# Editing a minibinder against an Actinomycetes DUF222 domain-containing protein

Target sequence: MDTAEIDAAYRNLLSIAESIAAPNERSLVDWTLSHIALSDRILAGTARDVLAGVPPVVDNRSAMDDATITALIASTSHDQRVDMVRRNAADLASAIRAIPARAAATPVLLRLVDREGRSLPEQCLPWSDLVELRATEHIPGHAARLATHSHRPS

Starting binder: MSDEEQAKRLFARFLYVLQEPDYSEEEIRATFEAWLASIDPRYRPLLRRAFEAYLERRRERRRRR

Co-folded model of the target and the binder:
Amino acid sequence: MDTAEIDAAYRNLLSIAESIAAPNERSLVDWTLSHIALSDRILAGTARDVLAGVPPVVDNRSAMDDATITALIASTSHDQRVDMVRRNAADLASAIRAIPARAAATPVLLRLVDREGRSLPEQCLPWSDLVELRATEHIPGHAARLATHSHRPS
Amino acid sequence: MSDEEQAKRLFARFLYVLQEPDYSEEEIRATFEAWLASIDPRYRPLLRRAFEAYLERRRERRRRR
């Protein structure tokens, strides 16, 4: 499967993240990079399952879990998290490229939780939809929120 | 694929993107309306129904803590 669009989305996200000098409170940037790094691993695992013919599932709990994200932030620097996303995105892109066109429509079960840890309704999407959404919506959405990030007036 | 099946796929795509923390109901609704404007009008009534059901379940979860 082609990765040109997803690769471009990550380059833009990382360019914005690198431009944010360590502000006094970086809670949005730190969360965003940690969440993406973890969700990259989840999607790369899902991609390997699609390739292997294993029924694929996206379970986002670890990428939404406050304790997991807090521990990741506490054990890494901003630059290390940027590098982690860069490496994980490259691994994900590699896994996507390995998937033949005939497997692109493989149904993927979505077990999603919201920020409060509560399950959303069970959903199913073809793998190709998840790749497209990563490239056109999910990563660009994070990039846009980082670009417009500002403190509330007080 | 029926209109109902396609609307379910479209709403699943919307929910997948809407994993973000700290959105108010106002922000979720604004995001939905902007997204819905790009969707084929034939699906909009089905998607509005799905969205209002999602918001009601979300309100119920928040009230119960």

All structures and binding outcomes here were computed, and none was tested by experiment.

## Design 1: R13L and Y23E

With R13L in helix 1 and Y23E in a loop, predicted binding was reduced. Binder E23 formed a salt bridge with target R145, replacing a hydrogen bond. Uncharged L13, however, lost arginine's salt bridges to target D129 and E132 and packed against Q123 instead. The binder shifted, and its R9 also lost target D129, so the losses may have outweighed the new charge pair. The starting binder remained the current lead.

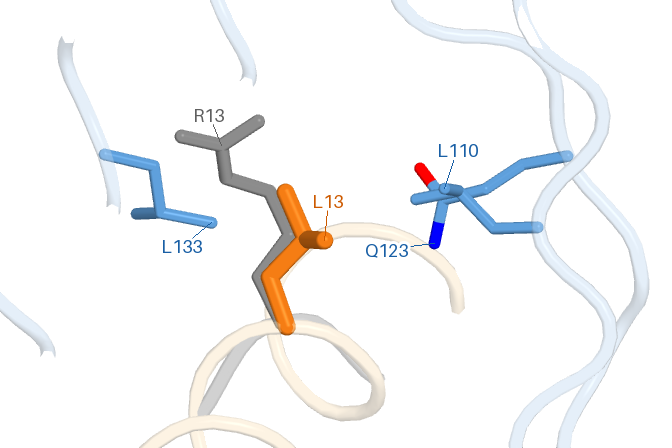
R13L, with the old binder overlaid on the new pose, the old side chain gray, the new one orange and target L110, Q123 and L133 blue. The close-ups each come from a single predicted structure, whose polar contacts are dashed; only those that persist from model to model count as bonds in the text.

## Design 2: A12L and E20Q

The helix 1 edits A12L and E20Q greatly reduced predicted binding, and the binder could not be placed reliably. Its A12 had rested against target Q123 and L125, while its E20 had hydrogen-bonded to target H142. Extra bulk or lost charge could have been responsible.

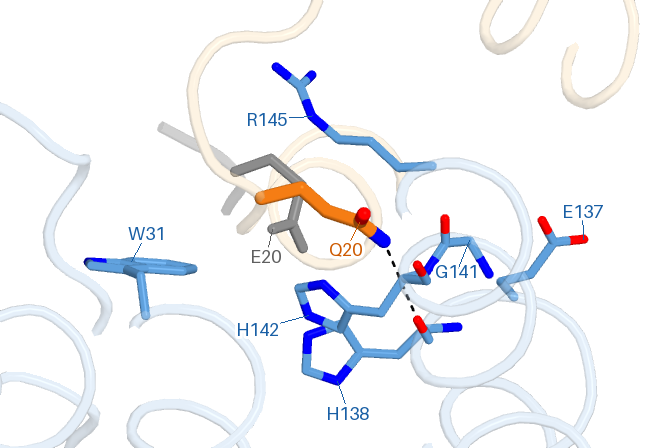
E20Q near target H138, H142 and R145.

## Design 3: R9H and R13Y

R9H and R13Y, both in helix 1, sharply reduced predicted binding. No dependable arrangement of the complex emerged. Both arginines had formed salt bridges with target D129, and neither tyrosine nor a mostly neutral histidine was likely to replace their positive charge.

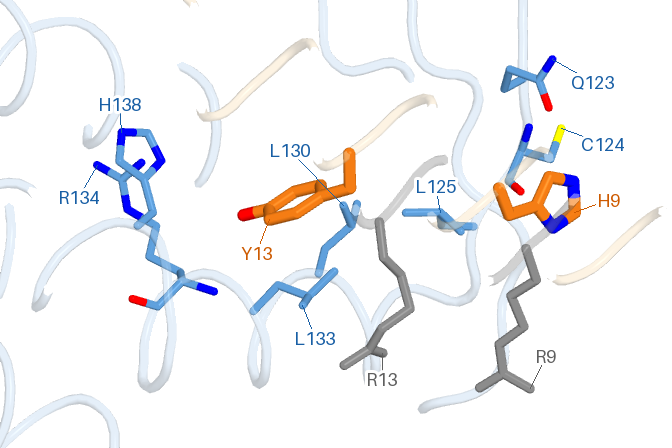
R9H and R13Y near target Q123, L125 and L133.

## Design 4: Q19A and R57H

Q19A in helix 1 and R57H in helix 3 improved predicted binding. Binder position 19 only grazed the target before and after, near M64. Position 57 exchanged packing against target P121 for a light touch on S119, and binder R61 and R62 lost salt bridges to target D114 and E116. These contacts did not explain the gain. Both edits were carried forward in the current lead.

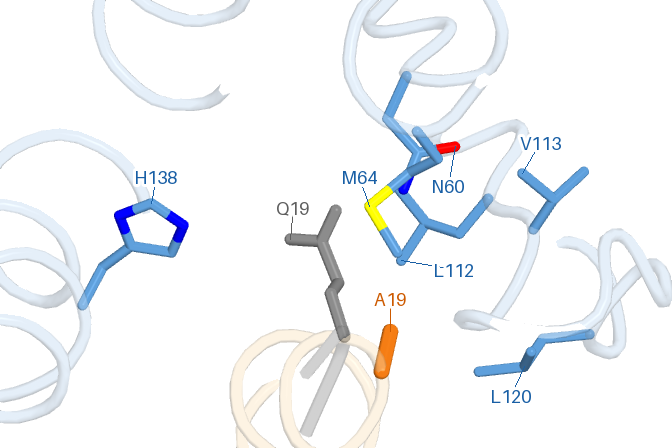
Q19A near target M64, L112, V113 and L120.

## Design 5: R13K and Y23L

After R13K in helix 1 and the loop edit Y23L, predicted binding was improved. Binder K13 kept the salt bridge to target D129 and the packing against L125 and L133, losing the bridge to E132. Lysine, like arginine, offered a greasy stem and a positive tip to this mixed patch. Binder position 23 had no consistent partner before or after, so the source of the gain was unclear. This design became the current lead.

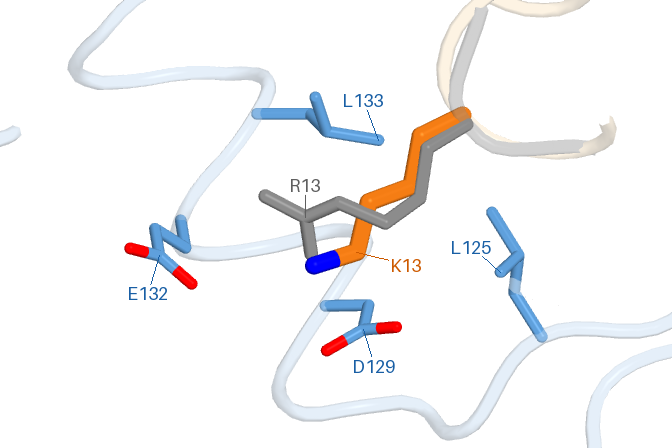
R13K beside target L125, D129, E132 and L133.

## Design 6: R58F and R61E

Combining R58F in helix 3 with R61E in the following loop reduced predicted binding. Binder F58 still lay against target R118, without arginine's like charge, and position 61 remained marginal. Removing an apparent repulsion therefore did not deliver a gain, and the contacts offered no clear reason.

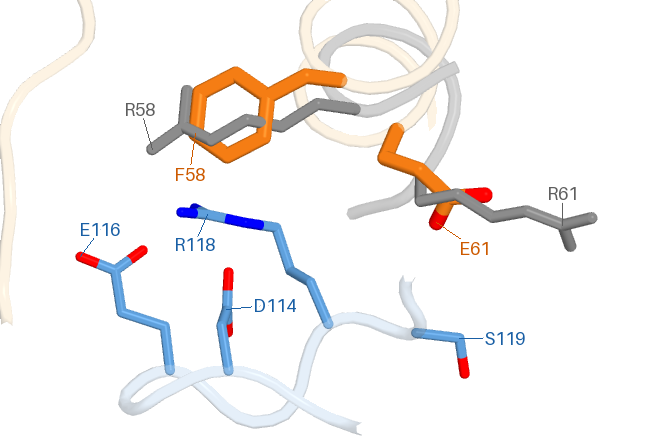
R58F and R61E near target E116, R118 and S119.

## Design 7: A12S and Y16F

With A12S and Y16F in helix 1, predicted binding was greatly reduced. Binder S12 added a hydrogen bond to target Q123, and F16 kept tyrosine's contacts with target L110, L112, L130 and L133. No lost contact accounted for the drop. A polar serine beside target L125, or the missing tyrosine hydroxyl, may have been costly.

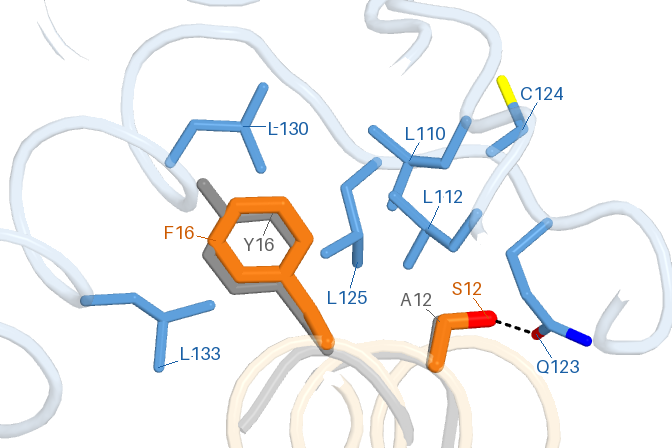
A12S and Y16F among target L110, L112, Q123, L125, L130 and L133.

## Design 8: Y54F and R61E

Y54F in helix 3 and the loop edit R61E left predicted binding essentially unchanged. Either ring at binder position 54 packed against target P121, suggesting that the hydroxyl was dispensable. Position 61 still only brushed target R118 and S119. Tolerance of R61E here pointed toward R58F as the liability in design 6. Neither edit was kept.

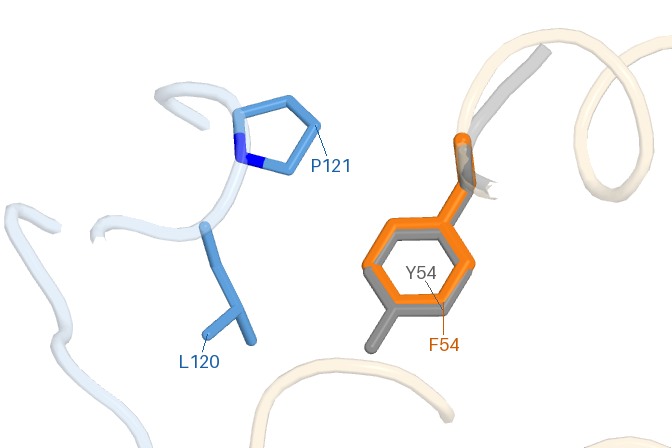
Y54F beside target L120 and P121.

## Design 9: Y16F and R58F

Pairing Y16F with R58F strongly reduced predicted binding and left the binder's placement uncertain. Its Y16 had sat among the target's leucines and its R58 against target R118. Each edit had already appeared in a poorer design, so either or both could have contributed.

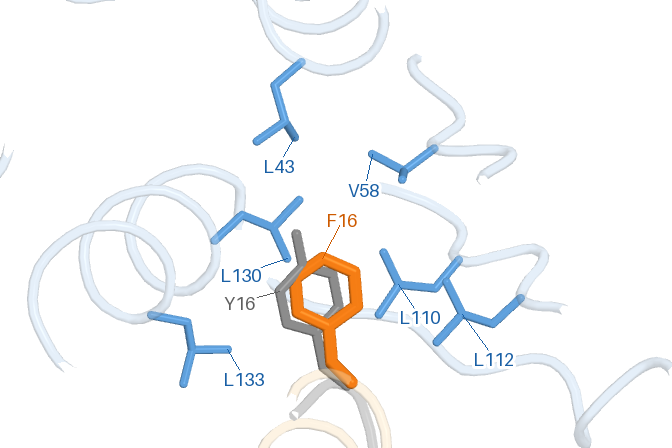
Y16F near target L110, L112, L130 and L133.

## Design 10: E20D and R58F

When E20D in helix 1 accompanied R58F, predicted binding was reduced. The shorter binder D20 preserved glutamate's hydrogen bonds to target H35, H138 and H142 and its backbone hydrogen bond with R115. Binder F58 again met target R118. Given R58F's history, the decline could not be pinned on aspartate.

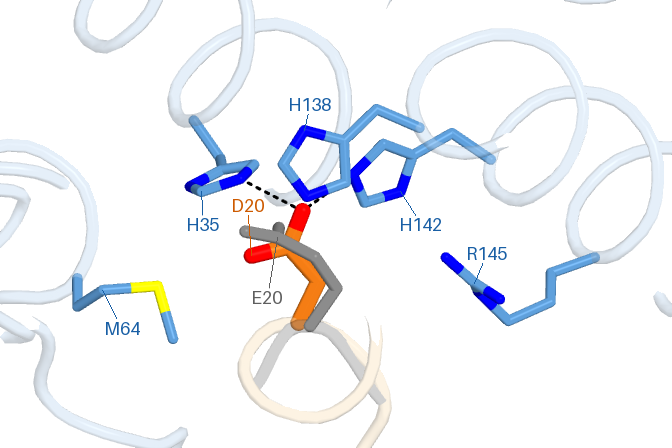
E20D near target H35, H138 and H142.

## Design 11: D22G and E60A

With D22G in a loop and E60A in helix 3, predicted binding was about unchanged. Glycine removed a negative charge near target E116 but gave up most contact with R115, while binder A19 gained a backbone hydrogen bond to that arginine. These effects may have cancelled. Binder position 60 had no lasting target contact either way. The current lead stood.

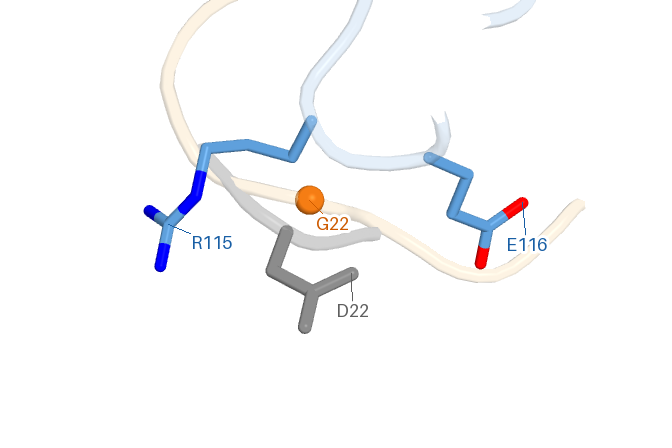
D22G beside target R115 and E116.

## Design 12: L15Y and Y16W

L15Y and Y16W, neighbours in helix 1, greatly reduced predicted binding, and no trustworthy pose resulted. Binder L15 had fitted against target L120 and Q123, and binder Y16 into the leucine cluster. The larger side chains may have overfilled these spaces.

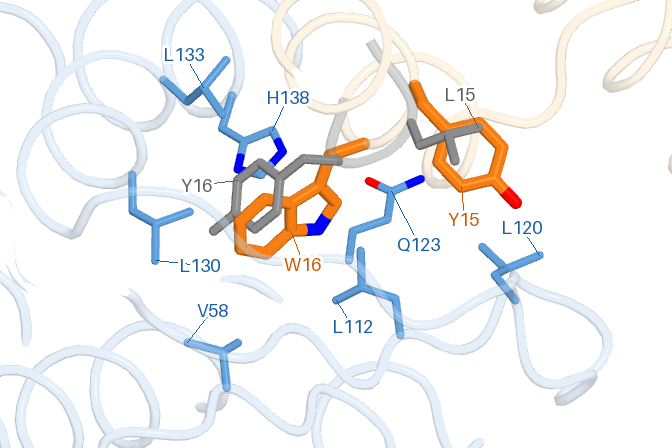
L15Y and Y16W near target L112, L120, Q123 and L133.

## Design 13: Y16F and P21L

Y16F together with the loop edit P21L reduced predicted binding. Binder F16 lost target L110 and picked up H138, while binder V17 lost target E137. L21 in the binder packed against target R145, which proline had hardly reached. Every pairing of Y16F had fared worse, suggesting a role for the hydroxyl, although the edit was never made alone.

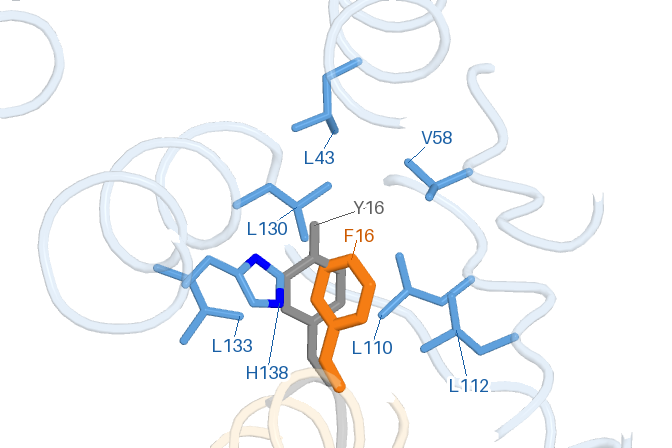
Y16F among target L110, L112, L130, L133 and H138.

## Design 14: K13Y and L15K

After K13Y and L15K in helix 1, predicted binding was sharply reduced, with no reliable docked position. Tyrosine could not reproduce binder K13's salt bridge to target D129, and L15K put a charge where leucine had met target L120. Either mismatch was a plausible cause.

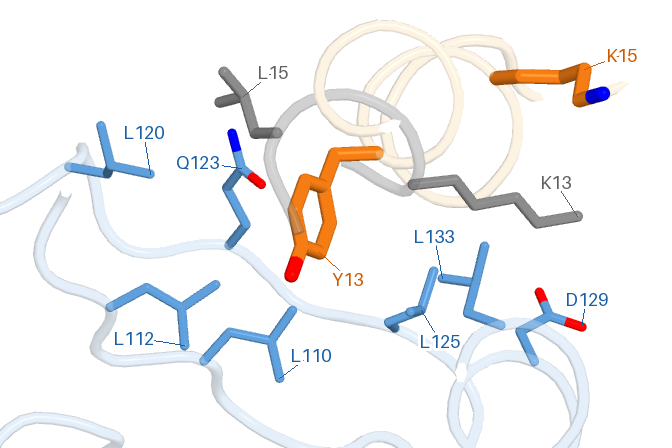
K13Y and L15K near target L120, Q123, L125 and D129.

## Design 15: P21Y and R58F

The loop edit P21Y, combined with R58F, reduced predicted binding. Binder Y21 turned a glancing contact with target R145 into packing, and binder F58 stayed against target R118. All designs containing R58F had declined, making it the likelier cause, though the contacts did not show why.

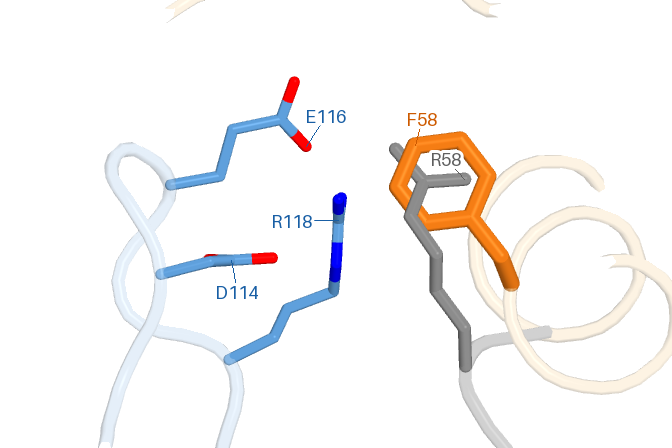
R58F near target D114, E116 and R118.

## Design 16: A19R and Y54M

A19R in helix 1 and Y54M in helix 3 greatly reduced predicted binding. Binder R19 pressed against target L112 and D114, where alanine had made little contact, and binder L15 lost target L120. Methionine scarcely reached target P121, against which the tyrosine ring had packed. Crowding at position 19, loss of the ring, or both may have loosened the hold on this target loop.

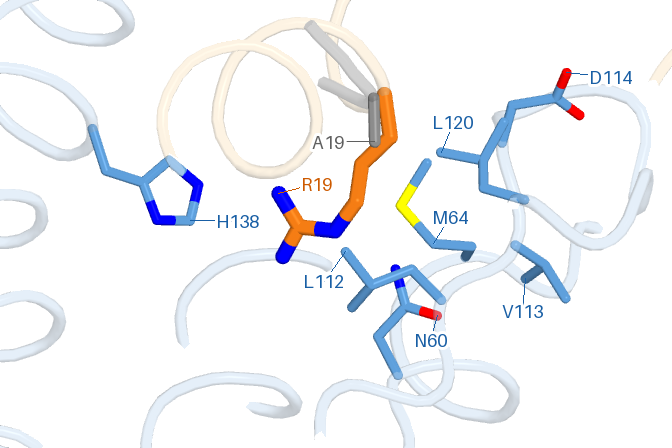
A19R near target M64, L112, D114 and L120.

## The overall best design

Design 5, carrying R13K, Q19A, Y23L and R57H, finished best. Its predicted binding was greatly improved over the start, and its interface was modelled with confidence.

Final binder: MSDEEQAKRLFAKFLYVLAEPDLSEEEIRATFEAWLASIDPRYRPLLRRAFEAYLEHRRERRRRR

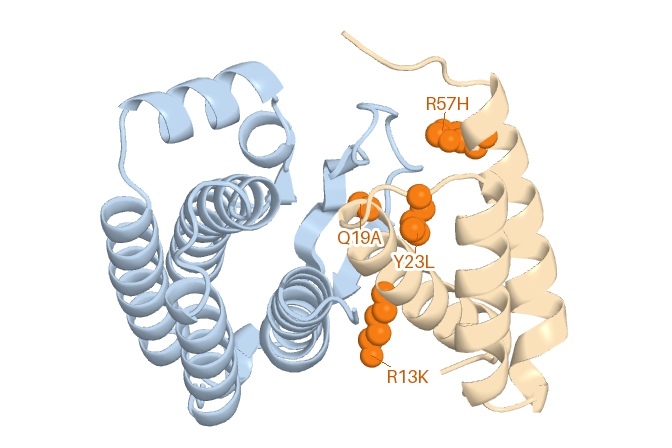
The final complex, with the target pale blue, the binder pale orange and side chains that differ from the start as orange spheres.

## What this target wants from a binder

Because edits came in pairs, preferences at single positions remained inferences. Binder helix 1 carried most of the interface. The predictions favored positive residues at 9 and 13 facing target D129, a small alanine at 12 against target Q123 and L125, and leucine at 15 against target L120. They also favored tyrosine at 16 among target L110, L112, L130 and L133, a small residue at 19, and an acidic side chain at 20 facing target H35, H138 and H142. Binder V17, never edited, packed against target E137.

Binder helix 3 covered the target loop from R118 to P121. There the predictions favored an aromatic ring at 54 and arginine over phenylalanine at 58, while binder H57 packed against target L120 and P121 in the final model. Binder positions 22, 60 and 61 appeared tolerant.

The predictions argued against removing the charges at binder positions 9, 13 and 20, adding bulk at 12, 15 or 19, and replacing Y16, even with another aromatic residue.